Q: What chemical problem does this site pose?

A: The target is a cell wall-associated NlpC family hydrolase from Kribbella. The site lies mostly on loops and mixes aromatic rings, exposed backbone and both kinds of charge, so a binder must match greasy and polar groups at close quarters. All structures and binding effects here are computed estimates, untested by experiment.

Q: Here are the starting sequences.

Target: MPTDHGGRLPGADEAVPRALRLVGSHGYYQLCARLAANIWGRPRAGYFSAAEQWRHMIATSQAHLRDRQPPTGALVFWDTGGPYGHVATYVGNGRIVSNDIGDSVPGEGGVYLVDFGVIESKWGATYLGWAPPSYPTT

Binder, a 74-residue miniprotein: HVSREELRRIVRRMIDLYPDGRGYELSALAKRELPGLSPRLFEEVLAVLRAHVREGLTDEQVFERVRRVVRRMR

Co-folded model of the target and the binder:
Amino acid sequence: MPTDHGGRLPGADEAVPRALRLVGSHGYYQLCARLAANIWGRPRAGYFSAAEQWRHMIATSQAHLRDRQPPTGALVFWDTGGPYGHVATYVGNGRIVSNDIGDSVPGEGGVYLVDFGVIESKWGATYLGWAPPSYPTT
Amino acid sequence: HVSREELRRIVRRMIDLYPDGRGYELSALAKRELPGLSPRLFEEVLAVLRAHVREGLTDEQVFERVRRVVRRMR
């Protein structure tokens, strides 16, 4: 019997189709936080980096640490070993929409629909958890 | 070393980059234009830029606070 682990975030019915429409586009090289924000209807990332966004989610008690069953629409975060981290949008069924991960040459900045685990397996990143799409009002 | 006019241009670029998730670009800009800025001082600059977004500092307030940080670089 299927289990509805995580559910769907409010607004996912708008965000997920937007994420899927962006698959195949370019221009998101090193702009993971901007891609995630654009998916959620915001023109700008609202944060310096994915790592800053994650730290803010922790500081505001919005982080779900190491929870591998995010709700559809959630932002999912990794520690990449560098100062900027990575963020992608979970679109359900074990899949994420992420930039760069499928680039055949560095700098393409493509948008890809991939398995949740590919960021860990391909980049050696460490999964941190998920958070809702919470953005500064300014 | 860096003139007031040059720093104003640099800070305007930082203000534009910071809230748009362009951390790699902003860090590269700082390394190129402010090479004496230590990682600790760079974190202070980021804190000023964060305050711009979250507390509504004016561009001039951001410039003056960043200038005080930059004056401490080697």

The first trial is L46Y, in the binder's third helix, where leucine rests against target F48. What happens?

A: It is predicted to weaken binding, and no reliable pose emerges. Tyrosine may be too bulky or polar here.

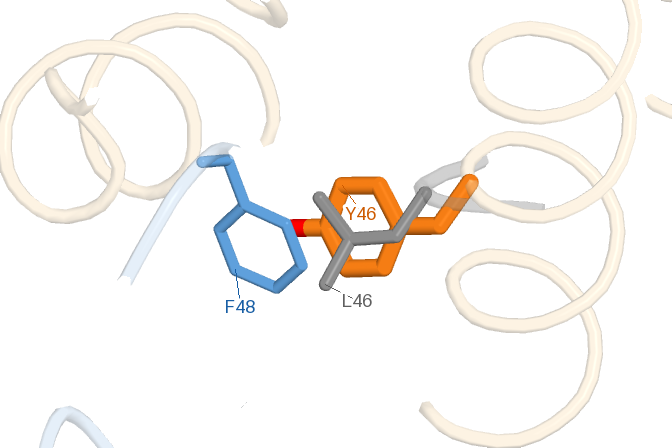
L46Y beside target F48, with the old side chain gray, the new one orange and target residues blue. Here and below, any dashes link polar atoms that lie close in one sampled model; the text goes by what most predictions agree on, which may be fewer bonds.

Q: What about L46H at that same F48 contact?

A: Computed binding goes down, again without a trustworthy pose. A polar ring probably substitutes poorly for leucine's branched hydrocarbon.

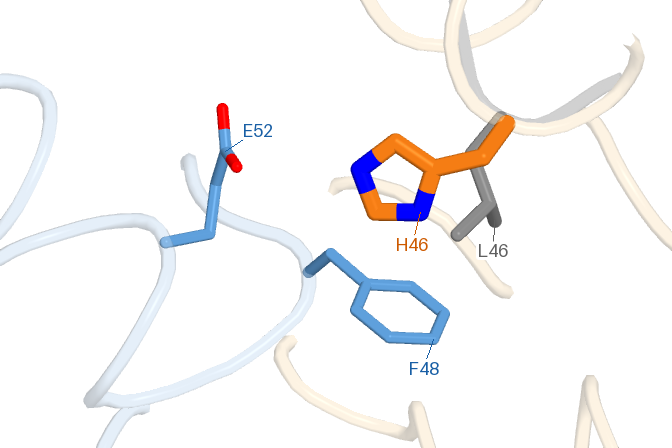
L46H with target F48 and E52.

Q: P19Q changes a first-helix proline that makes a backbone hydrogen bond with target G46. How does it fare?

A: It is expected to enhance affinity and becomes the incumbent. Glutamine keeps that bond, adds a backbone bond with target A45, and both lies against and hydrogen-bonds to target R44. Binder R54 also gains contact with target Y47. Unlike proline, glutamine offers a backbone NH and a side-chain amide, which likely suit this polar loop.

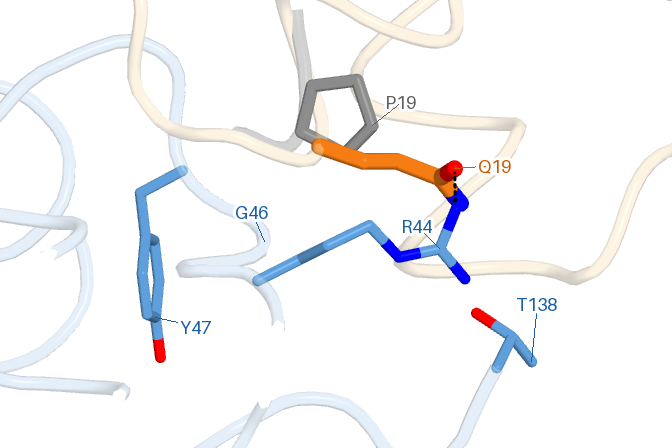
P19Q with target R44, G46 and Y47.

Q: Binder R54, in the third helix, forms a salt bridge with target E52, touches Y47 and H56, and hydrogen-bonds to the G46 backbone. What does R54Q do?

A: It is predicted to weaken binding. Glutamine makes just a hydrogen bond to target H56, while binder R50 settles against E52. Arginine's charge and reach are probably missed.

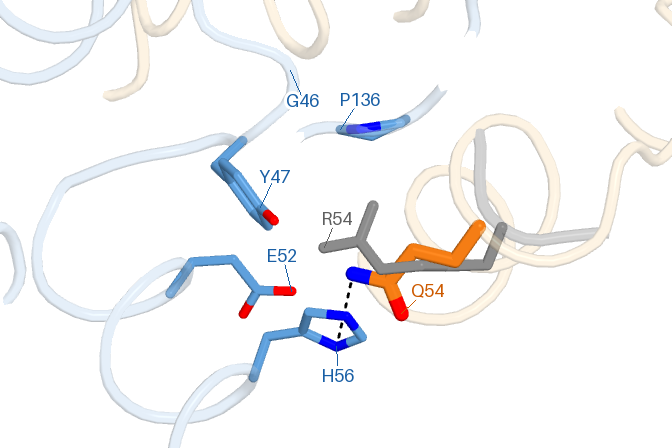
R54Q with target G46, Y47, E52 and H56.

Q: And L46M, on the binder leucine facing target F48?

A: Affinity is expected to fall, and the pose becomes uncertain. Methionine is also hydrophobic, so leucine's shape seems to matter too.

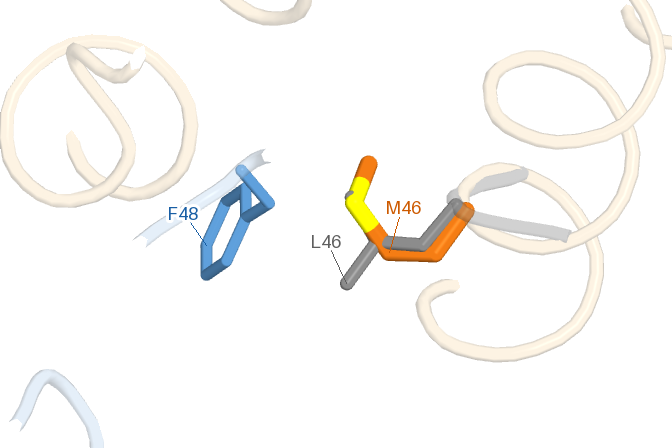
L46M beside target F48.

Q: L46E puts an acid against that ring. What follows?

A: Computed binding drops sharply, with no dependable pose. Burying a carboxylate against a nonpolar surface would be costly.

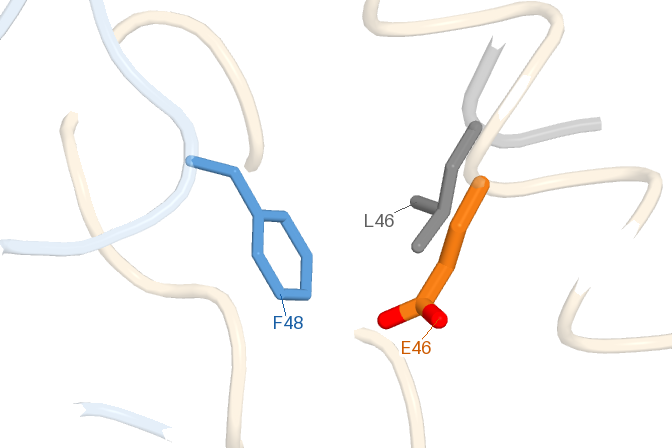
L46E beside target F48.

Q: What of R54Y, replacing the arginine that pairs with target E52?

A: The mutation is predicted to weaken binding. Tyrosine lies against target Y47, H56 and P136 but cannot form the salt bridge. Binder G23 trades its backbone bond with target F48 for one to Y84, and binder S27 loses its bond to Y84. The added packing apparently fails to cover these losses.

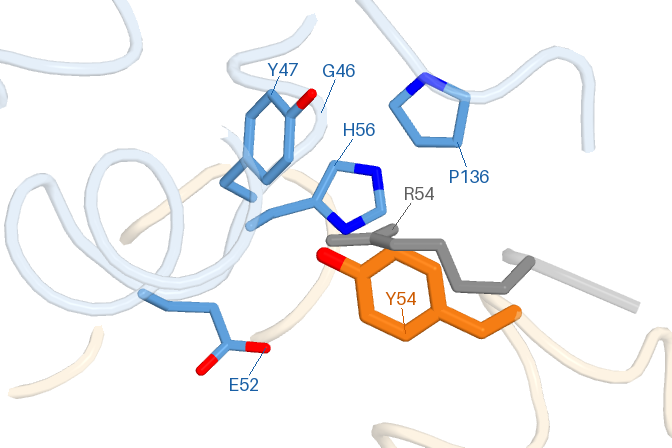
R54Y with target Y47, E52, H56 and P136.

Q: Binder Y24, in the second helix, leans on target Q30 and Y84. How does Y24A compare?

A: Computed binding goes up, so the incumbent now carries P19Q/Y24A. Alanine still touches Y84 but no longer Q30. The contacts do not explain the gain, though the ring may have been a crowded fit.

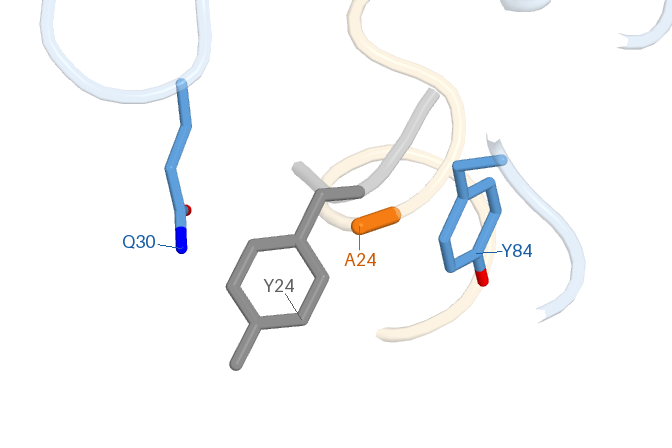
Y24A with target Q30 and Y84.

Q: Q19F replaces the glutamine bonded to target R44, A45 and G46. What is the result?

A: It is expected to reduce affinity greatly, leaving no credible pose. Phenylalanine lacks the amide that engages R44, and its bulk may disturb the backbone pairing.

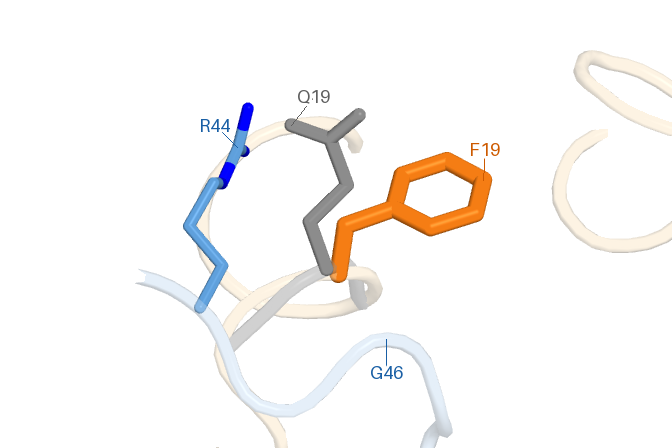
Q19F with target R44 and G46.

Q: What about L46W, setting tryptophan where leucine meets target F48?

A: Computed binding falls steeply, and the binder finds no convincing placement. The ring is likely too large for a space that seems to fit leucine closely.

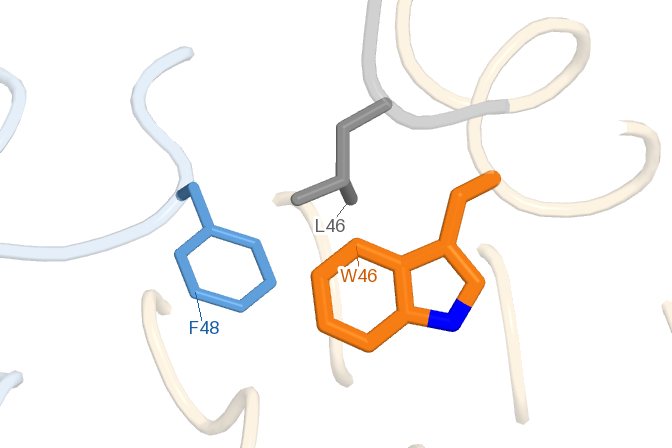
L46W beside target F48.

Q: R54E reverses the charge on the arginine contacting target Y47, E52 and H56. What happens?

A: It is predicted to weaken binding severely, with no reliable pose. Attraction to E52 would become repulsion, which fits this being more damaging than the neutral replacements.

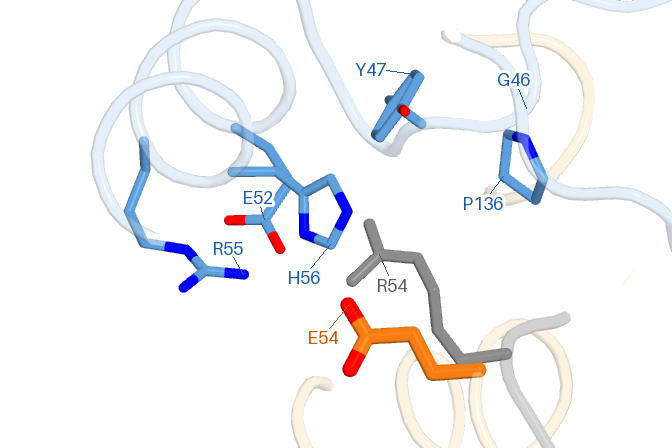
R54E with target Y47, E52 and H56.

Q: Binder D20, in the first helix, has a salt bridge to target R34. How does D20N do?

A: Expected affinity is much lower, and the pose is unresolved. Asparagine has nearly the same shape, which points to the negative charge as the important feature.

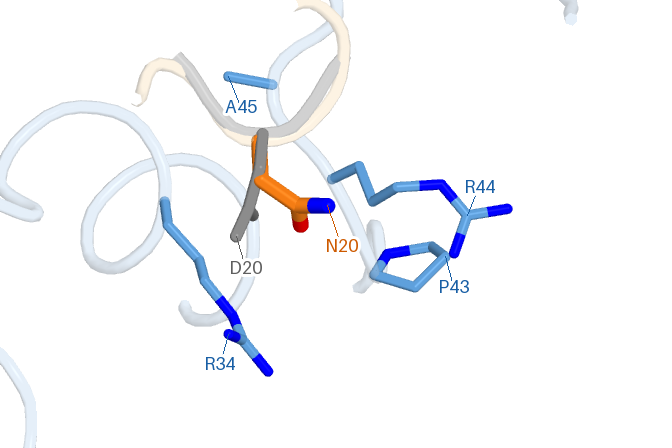
D20N with target R34 and R44.

Q: G21V alters a binder loop glycine whose backbone bonds to that of target Y47. What comes of it?

A: Computed binding goes far down, without a trustworthy pose. Valine may crowd the target loop or resist a backbone turn that glycine adopts easily.

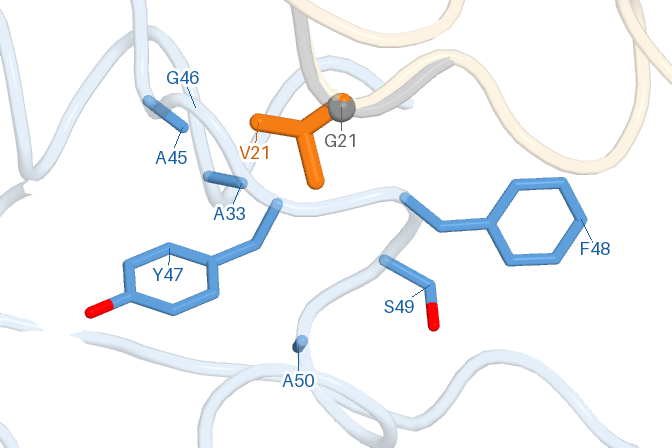
G21V laid onto the earlier design's pose, with target G46, Y47 and F48.

Q: Next along the loop, binder R22 touches target L31 and sits near target R34, another positive residue. What does R22Y do?

A: It is predicted to strengthen binding substantially, making P19Q/R22Y/Y24A the incumbent. Tyrosine lies against target Q30 and L31. Binder D20 gains a salt bridge to target R44, and binder R50 one to E52, while binder R54 loses contact with Y47. Relieved repulsion and better packing probably both contribute.

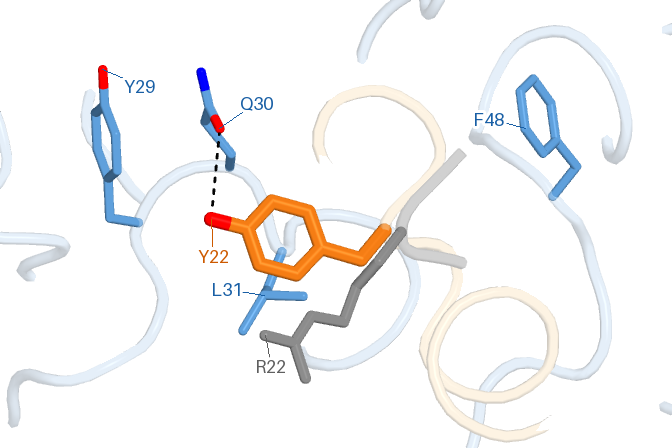
R22Y with target Y29, Q30 and L31.

Q: Binder D20 now pairs with both target R34 and R44. How does D20W fare?

A: It is expected to reduce affinity markedly. Tryptophan rests against both arginines and makes a backbone bond with R34, but the salt bridges vanish, and binder D16 loses its bonds to R44. As with asparagine, the missing charge is the likely cost.

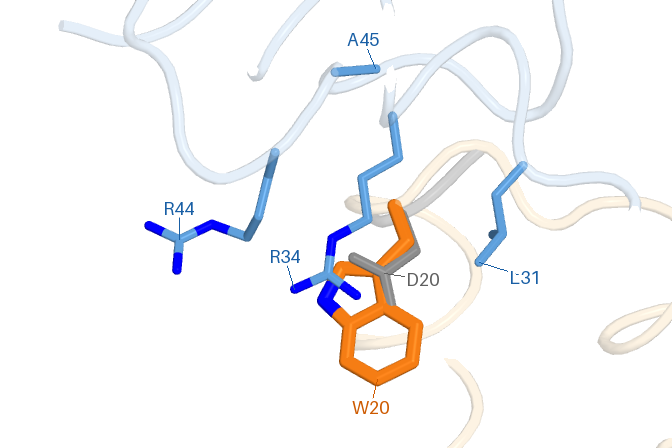
D20W with target R34 and R44.

Q: Binder D16, also in the first helix, holds target R44 through a salt bridge and a backbone hydrogen bond. What about D16N?

A: Computed binding is essentially unchanged, and the incumbent stays. Asparagine keeps the backbone bond and replaces the salt bridge with a hydrogen bond, while binder R54 regains contact with target Y47. This charge seems dispensable, perhaps because D20 also pairs with R44.

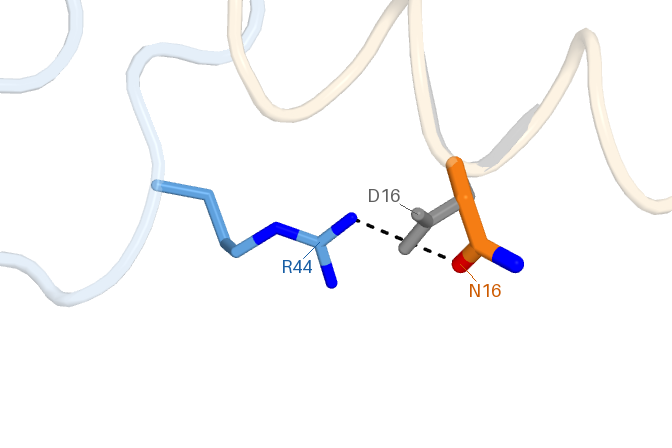
D16N beside target R44.

Q: Which design is best overall?

A: P19Q/R22Y/Y24A, which has a confidently modelled interface and is predicted to bind far more strongly than the start.

Its sequence is: HVSREELRRIVRRMIDLYQDGYGAELSALAKRELPGLSPRLFEEVLAVLRAHVREGLTDEQVFERVRRVVRRMR

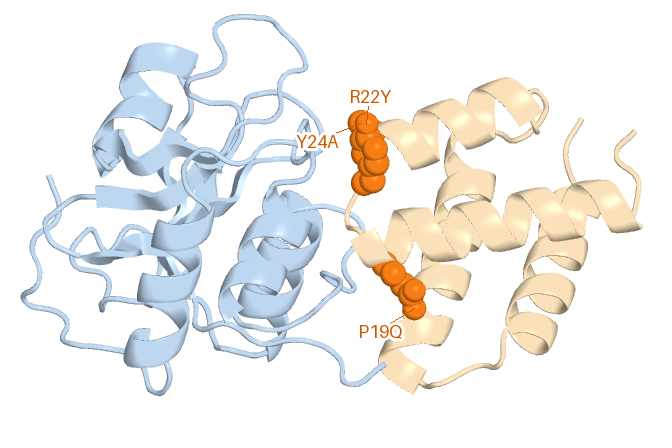
The final complex, with the target pale blue, the binder pale orange and side chains that differ from the start as orange spheres.

Q: What does this target want from a binder?

A: The predictions favor a binder whose residues 19 to 23 run along the target loop from A45 to F48, pairing backbone to backbone. Within that stretch they favor glutamine at 19 for target R44, aspartate at 20 for R34 and R44, glycine at 21, and tyrosine at 22 against Q30 and L31. Alanine beats tyrosine at 24, and either aspartate or asparagine serves at 16.

Further along, they favor leucine at binder position 46 against target F48, over every replacement tried, and arginine at 54 for target E52. Binder Y18, L26 and F42 also surround F48, though their importance is untested.

They disfavor a positive residue at 22 near target R34, an acid at 54 near E52, loss of the charge at 20, and bulky substitutions at 19, 21 or 46.